# Editing a nanobody against an Actinocatenispora cupin

The target is a cupin from Actinocatenispora.

Target sequence: MPALSYADAPTVEAHGISARPMAVPSRGSTELAIWYLTVPPHSDPQQHSVDREEVFVVRSGVLSGHIDGAAVAAGPGDALLVPPGVEFAVGNSGDEPAVALVCTSAGVTATVQGAPVTPPWSR

Starting nanobody (VHH), numbered sequentially along the chain: QVQLVESGGGLVQAGGSLRLSCTASGYDGSFDGMAWYRQAPGKERELVAAISYGGITNYADSVKGRFTISRDNTKNTVSLQMDSLKPEDTAVYYCNAIRLAGHYSFAEHFWGQGTQVTVSS

A model of the two together, with the target as the first chain:
């Protein structure tokens, strides 16, 4: 099994929000898509759903939002679990950056207000 | 800067067909999703059809079986074939492209200026 370097990982970044893929198909994974997510303070997330289970494991800061209509928040060491097919919006309403490890299945497709999208960091 | 340019709109009789096209410029990558929206006078903008980079589609119920969305990822184009048009399809149609910013929760949307489609009774 290859060691996958953080330093060599390509980063997808815009407006202070970044994904840093660690274990994704383009880097040799077959079943999982795993990346670091950095969310700047005061970020307003869009509601969407995913067709595979998605987990946020928080490393620093706080992620907050709604999953299937229920308010949620997770701080360092906590996880948010999003089942496939439910609407959710997870962002950062706090004053400090939030960093999480995001884990889902390879081949995940998100739906944003009815529009399917393919995430570049999971390919 | 990203620019989306629609073409193919116009006036058509009920039962007729039109093909809308949209080409993106000012971006060297491929968009993560592309879509057509429409807005009729006095109504909110609504999704008509969408297609992901990977080819997964979704259609509004009112257009299923009549409209077909397709895209060319290498040319950054999206098209909408509209068959069996009805007066209710009269609207301004907008091209939309989606670029994700690190997570699905943070999508950037780019919009064209819109093209008028008018379907006469």
């Amino acid at each position: 099994m290859p060691a996958l370097s953080y330093a060599d990982a390509p980063t997808v970044e815009a407006h202070g929000i970044s994904a840093r893929p660690m274990a994704v198909p383009s880097r040799g994974s077959t079943e999982l898509a795993i990346w670091y997510l950095t969310v700047p303070p005061h970020s307003d997330p869009q509601q969407h759903s995913v067709d595979r289970e998605e987990v946020f494991v928080v490393r620093s800061g706080v992620l907050s939002g709604h999953i299937d209509g229920a308010a949620v928040a997770a701080g360092p060491g906590d996880a948010l679990l999003v089942p496939p097919g439910v609407e959710f919006a997870v962002g950062n309403s706090g004053d400090e950056p939030a960093v999480a490890l995001v884990c889902t299945s390879a081949g995940v497709t998100a739906t944003v207000q009815g529009a399917p999208v393919t995430p570049p960091w999971s390919r | 800067q990203v620019q989306l340019v629609e073409s193919g709109g116009g006036l058509v009789q009920a039962g007729g067909s039109l093909r809308l096209s949209c080409t993106a410029s000012g971006y060297d990558g491929s968009f993560d999703g592309m879509a057509w929206y429409r807005q009729a006078p006095g109504k909110e903008r609504e999704l008509v059809a969408a297609i992901s980079y990977g080819g997964i589609t979704n259609y509004a119920d009112s257009v299923k079986g009549r409209f077909t969305i397709s895209r060319d990822n290498t040319k950054n184009t999206v098209s909408l074939q509209m068959d069996s048009l009805k007066p209710e399809d009269t609207a301004v149609y907008y091209c939309n492209a989606i670029r994700l910013a690190g997570h699905y929760s943070f999508a950037e949307h780019f919009w064209g200026q819109g093209t008028q489609v008018t379907v006469s009774s």

All structures and all effects on binding described here are computed, not measured.

## Trial 1

What does G33Y, in the binder's CDR1, do to the starting design?

Prediction: The variant is a far poorer predicted binder. G33 only grazes target P116 and V117, and with tyrosine there no reliable binding arrangement emerges. Glycine has no side chain, so a plausible reading is that a ring cannot fit so close to the target strand. The starting design remains the parent.

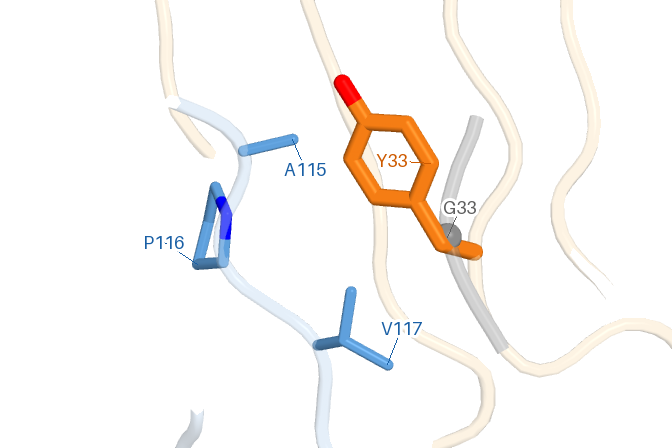
G33Y beside target A115, P116 and V117, with the old side chain in gray, the new one in orange and target residues in blue. In every panel, a dashed line is a polar contact in that particular model; only those that persist from model to model count as bonds in the text.

## Trial 2

How does A101S+Y104T+F106Y, all in CDR3, compare with the parent?

Prediction: The set is computed to be about neutral and is not kept. Binder residue 101 still rests on target A14. T104 hydrogen-bonds to target H48 but no longer reaches V50 or E54, while the new hydroxyl of Y106 bonds to the backbone of target S43. Binder E108 loses target H15. These gains and losses may offset each other.

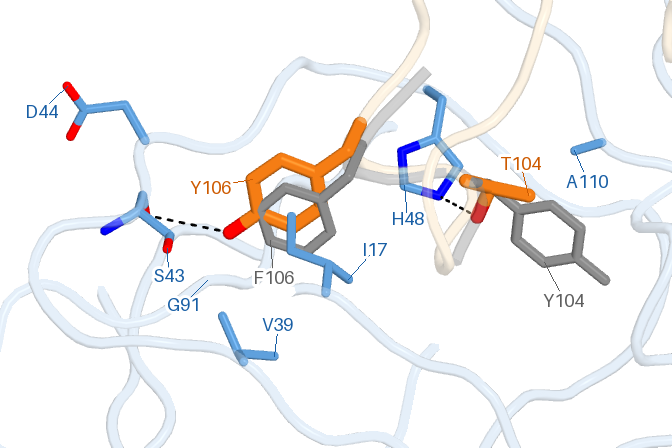
F106Y and Y104T with target I17, V39, S43, D44, H48 and A110.

## Trial 3

What follows from S52F in CDR2?

Prediction: This edit is computed to be strongly unfavorable. The parent's serine lies against target P116 and V117 and hydrogen-bonds to T118, whereas the variant cannot be placed with confidence. Phenylalanine lacks the hydroxyl and is probably too bulky for the spot.

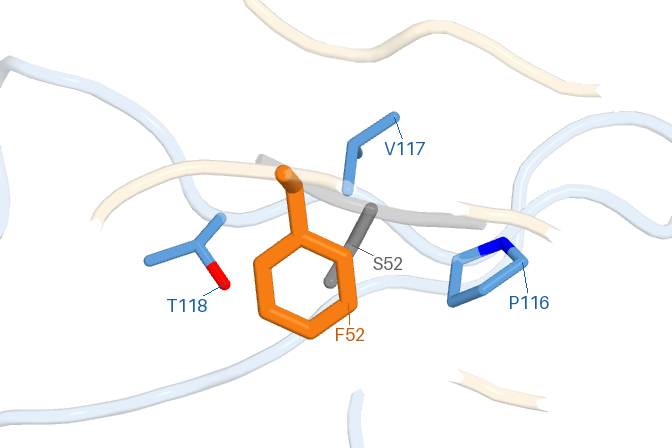
S52F next to target P116, V117 and T118.

## Trial 4

How does the neighboring edit Y53G fare?

Prediction: Predicted binding is about unchanged, and the parent stays. The tyrosine leans on target T118 and R123, which glycine hardly reaches. Binder D32 also leaves target P120, but N58 gains target P116 and Y104 bonds to target E54. The ring at 53 appears dispensable.

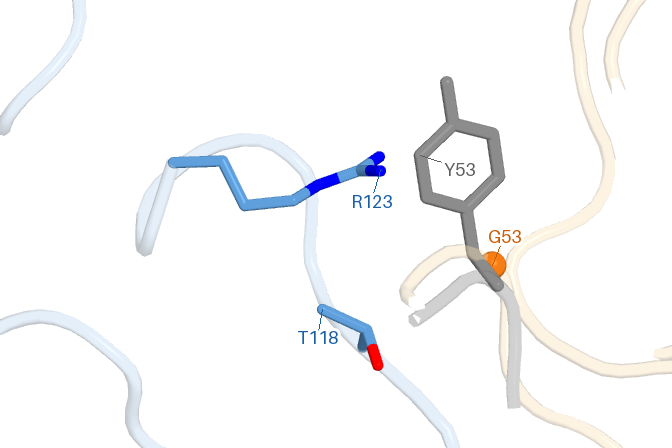
Y53G with target T118 and R123.

## Trial 5

What is the effect of G33Q+H103L+H109I?

Prediction: The result is a much poorer predicted binder. In the parent, H103 sits among target W35, L37, F56 and F88 and hydrogen-bonds to E54, while H109 only brushes target Q46 and V112. The variant has no dependable modelled complex. Leucine cannot make the histidine's hydrogen bond, and glutamine may crowd position 33, but no single edit can be blamed.

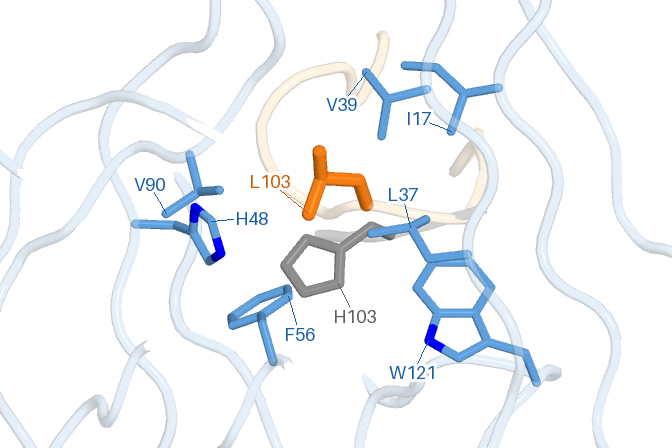
H103L among target I17, L37, H48, F56 and W121.

## Trial 6

Where does Y104M leave the design?

Prediction: It is a comparable predicted binder and does not replace the parent. Methionine keeps the tyrosine's contacts with target H48, A110, P119 and W121, trading V50 and E54 for V117. A flexible hydrophobic chain can apparently stand in for the ring in this largely nonpolar patch.

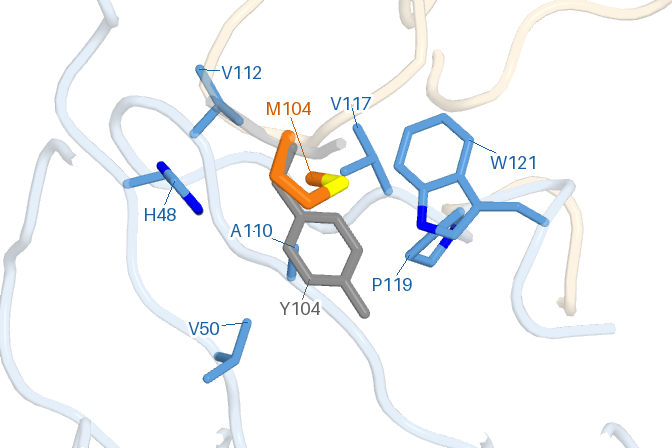
Y104M with target H48, A110, V117, P119 and W121.

## Trial 7

What happens with L100F in CDR3?

Prediction: The edit is computed to be roughly neutral, so leucine stays. L100 touches target V117, P119, P120 and W121, of which phenylalanine keeps V117 and P120. Elsewhere, binder D32 gains a salt bridge to target R123 and S52 loses its bond to target T118. The larger side chain brings no evident net benefit.

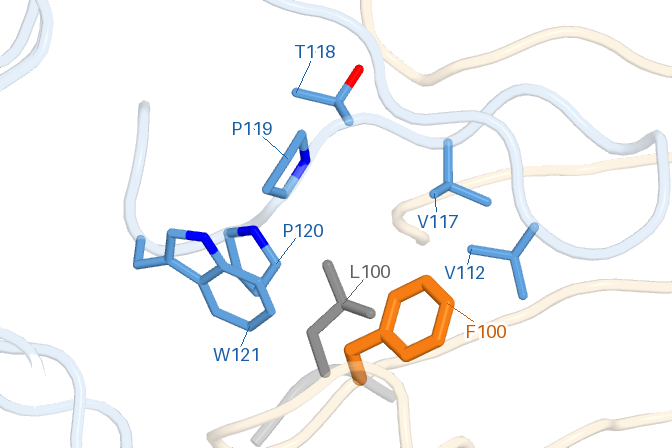
L100F near target V117, P119, P120 and W121.

## Trial 8

How does the design respond to S52G?

Prediction: It becomes a far poorer predicted binder. Glycine removes the side chain that meets target P116, V117 and T118, and no trustworthy placement is found. Bulk cannot be the cause here. Together with S52F, this suggests that serine offers a useful combination of small size and polarity, although glycine may also loosen the loop.

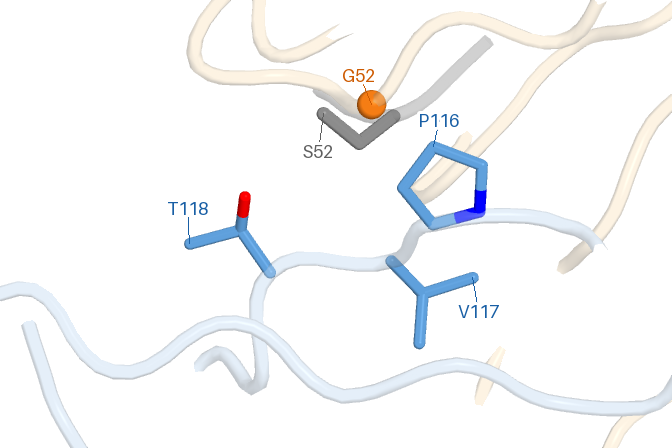
S52G alongside target P116, V117 and T118.

## Trial 9

What does I56N in CDR2 change?

Prediction: Computed binding stays about level, and the edit is not carried forward. Isoleucine's nonpolar contact with target P116 gives way to a hydrogen bond from asparagine to target T109, while binder N58 takes up P116. The position seems to accept either kind of chemistry.

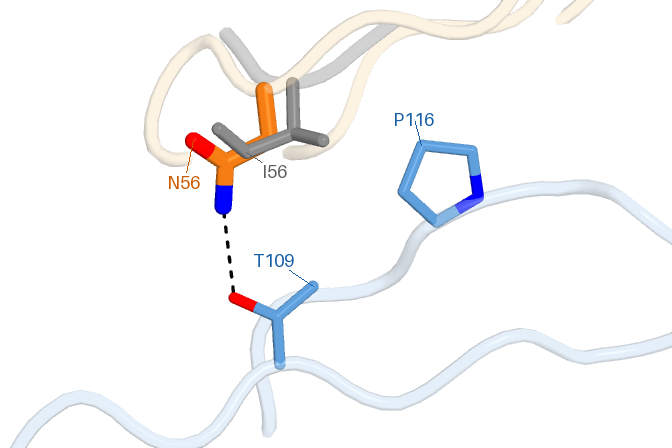
I56N with target T109 and P116.

## Trial 10

How does G33I+G102F+S105L turn out?

Prediction: The combination is computed to be highly unfavorable. In the parent, G102 lightly touches a stretch of target surface including I17, W35 and W121, and S105 pairs its backbone with that of target Q46. The variant settles into no credible complex. Enlarging either glycine could cause crowding, and every trial altering G33 has fared badly, but these edits are not separated.

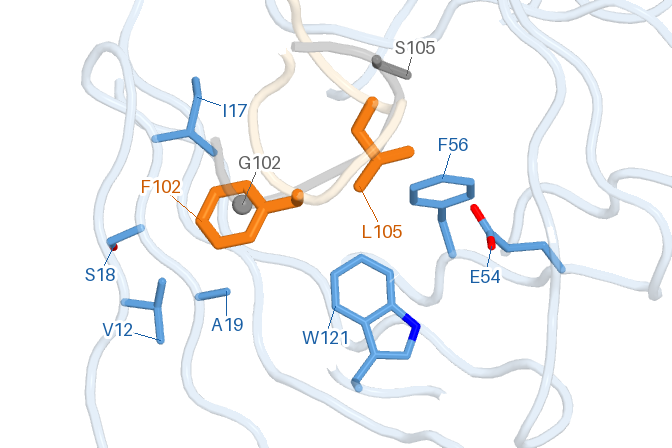
S105L and G102F with target V12, I17, A19, E54, F56 and W121.

## Trial 11

What comes of S30A+F106Y+E108P?

Prediction: The variant is a better predicted binder and becomes the parent. Residue 30 has no lasting target contact in either form. Binder residue 106 keeps target I17 but moves from V39, S43 and P45 to A14 and H15, while P108 gives up the glutamate's bond to target H15. Binder D32 gains a salt bridge to target R123, and H103 loses its bond to target E54.

Proline may stiffen CDR3 in a helpful shape, but none of the edits is tested alone, and F106Y was also part of the neutral set in trial 2.

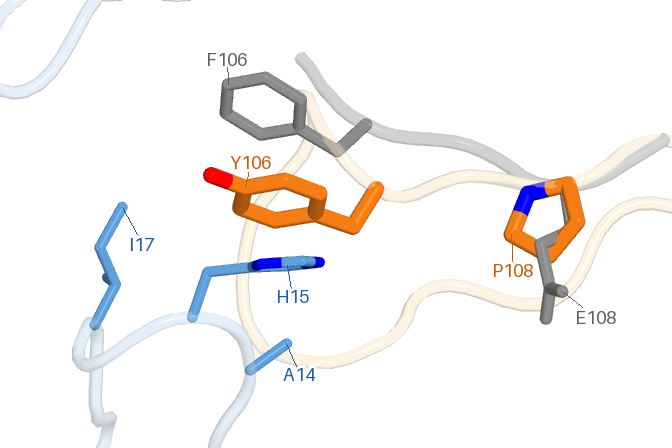
F106Y and E108P near target A14, H15 and I17, with the old binder superimposed on the new pose.

## Trial 12

How does D32V+S52D+I56R measure up to this parent?

Prediction: It is a much poorer predicted binder. The parent's D32 pairs with the backbone of target T118, touches P120 and forms the R123 salt bridge. S52 lies on target P116 and V117, and I56 on target T109. The variant's position is too uncertain to read contacts from. Removing the charge at 32 or burying one at 52 could each hurt, as could the long arginine.

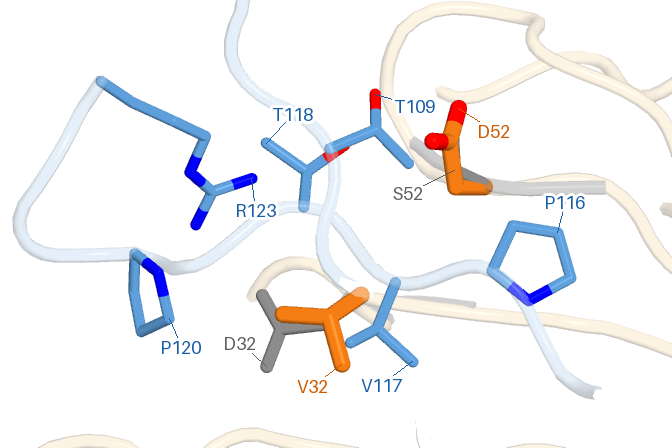
D32V and S52D near target P116, V117, T118, P120 and R123, with the variant overlaid on the earlier design's pose.

## Trial 13

What does S52R do on its own?

Prediction: The edit is computed to be unfavorable and is dropped. Arginine hydrogen-bonds to target T109 and T118, yet binder D32, Y53 and G54 all lose their backbone hydrogen bonds to T118. Accommodating the long side chain probably displaces the loops from the target, at a cost its own bonds do not repay.

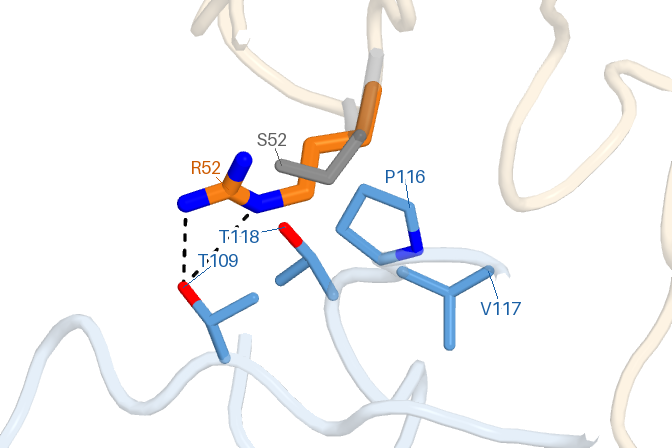
S52R with target T109, P116, V117 and T118.

## Trial 14

What is the outcome of G54D in CDR2?

Prediction: This is a far better predicted binder, and it takes over as parent. Aspartate keeps the backbone hydrogen bond to target T118 and adds packing against that residue. Over in CDR3, H103 leaves target I17, gains W35 and L37, and hydrogen-bonds to W35. Aspartate suits tight turns and may steady CDR2. It forms no salt bridge, and its local contacts do not fully explain so large a gain.

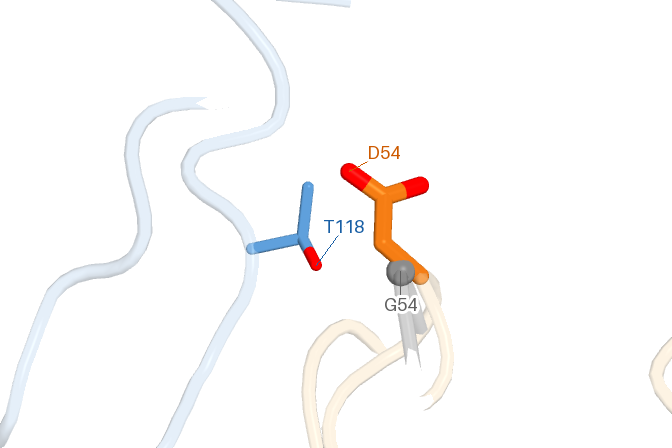
G54D beside target T118.

## Trial 15

How does H103I+Y106Q+A107S affect the design?

Prediction: The edits are computed to be about neutral together and are not adopted. The binder shifts on the target. Residue 103 leaves target W35, L37, F56 and W121 for Q46 and H48, pairing backbones with Q46. Residue 106 exchanges target A14 and H15 for a backbone bond to Q46, and S107 just skims target H15. CDR3 seems to have another, similarly suitable way to sit.

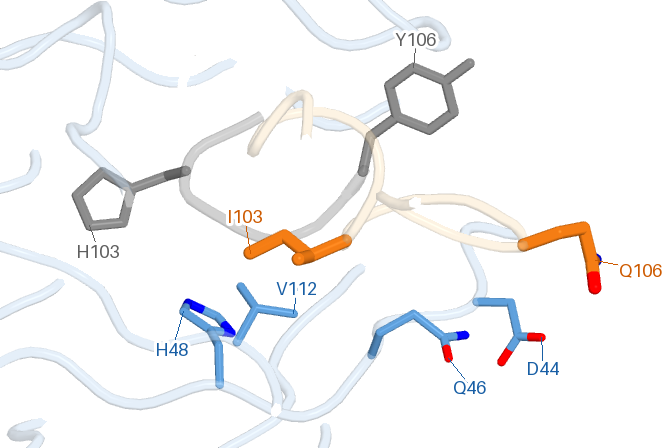
H103I and Y106Q near target D44, Q46, H48 and V112, with the old binder superimposed on the new pose.

## Trial 16

What results from Y104A?

Prediction: The edit is computed to be strongly unfavorable. The parent's tyrosine spans target H48, A110, V112 and W121, whereas alanine reaches only H48. Neighboring binder H103 also loses target W35 and W121. A methyl group is probably too small for a space that methionine, and threonine alongside other edits, filled adequately in the starting design.

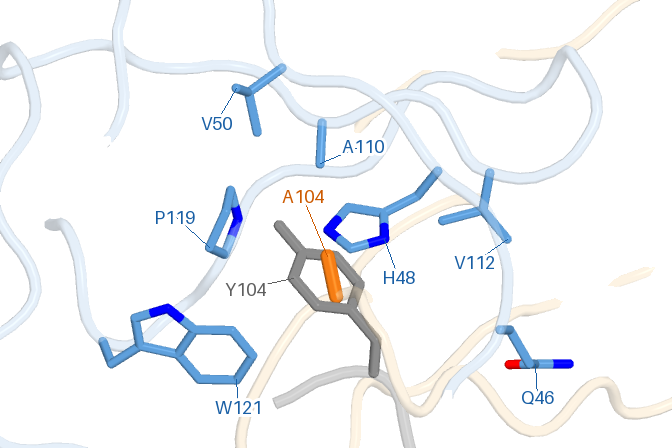
Y104A among target H48, A110, V112 and W121.

## Trial 17

How does Y104P compare with the parent?

Prediction: The variant is a far poorer predicted binder, so tyrosine stays. Proline still touches target H48, A110 and W121, but binder H103 loses target W35 and D32 loses its salt bridge to target R123. Since much of the local packing survives, proline's restricted backbone may be distorting CDR3.

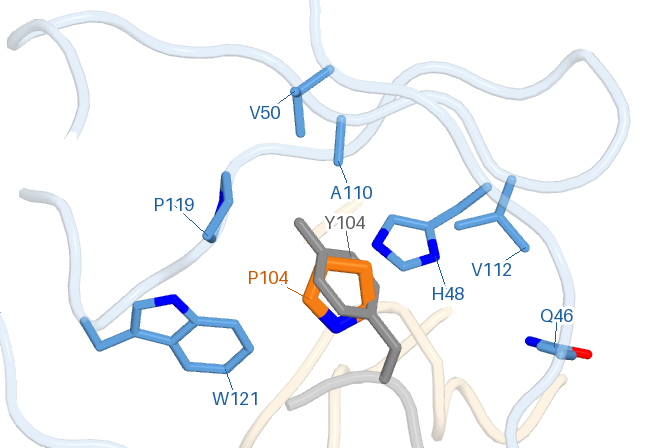
Y104P with target Q46, H48, A110, V112 and W121.

## Trial 18

What is the effect of I98N in CDR3?

Prediction: It gives a similar predicted binder, and the parent is retained. Both isoleucine and asparagine make only glancing contact with target V117, which probably explains why the change in polarity matters little.

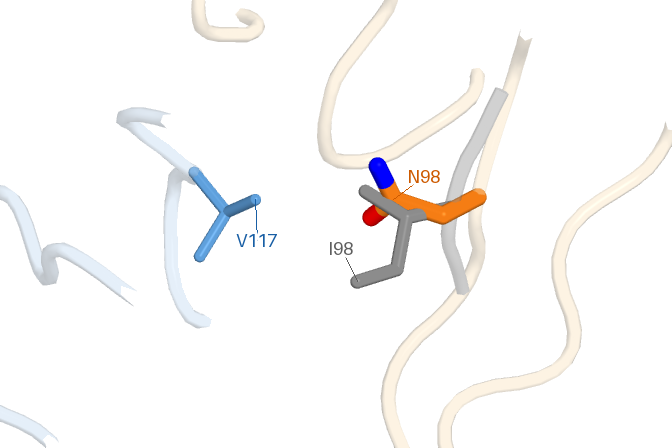
I98N next to target V117.

## The resulting design

The best design overall carries S30A+G54D+F106Y+E108P, from trials 11 and 14. It is a far better predicted binder than the start, and its interface is modelled with confidence.

Final sequence: QVQLVESGGGLVQAGGSLRLSCTASGYDGAFDGMAWYRQAPGKERELVAAISYDGITNYADSVKGRFTISRDNTKNTVSLQMDSLKPEDTAVYYCNAIRLAGHYSYAPHFWGQGTQVTVSS

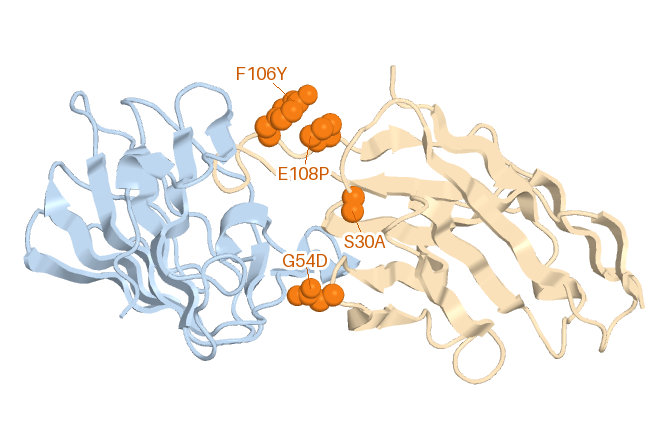
The whole final complex, with the target in pale blue, the binder in pale orange and side chains that differ from the start as orange spheres.

## What this target wants from a binder

The predictions favor a close fit along target G114 to R123. Binder D32, Y53 and D54 hold target T118 through backbone hydrogen bonds, D32 pairs with target R123, and A50, S52, N58 and L100 line the same stretch. Aspartate at 54 is the clearest single gain. Glycine at 33 and serine at 52 are preferred over everything tried there.

In CDR3, the models favor a substantial side chain at 104, such as tyrosine or, in the starting design, methionine, against target H48, A110 and W121. Binder H103 on target W35, L37 and F56, with Y106 on target A14 and H15, is one workable arrangement. A30, Y106 and P108 are supported only as a group, while binder positions 53, 56, 98 and 100 tolerate the single edits tried.

The predictions argue against bulk at binder position 33, against enlarging or removing the side chain at 52, and against alanine or proline at 104. They also caution against gaining side-chain bonds at the expense of the backbone bonds to target T118.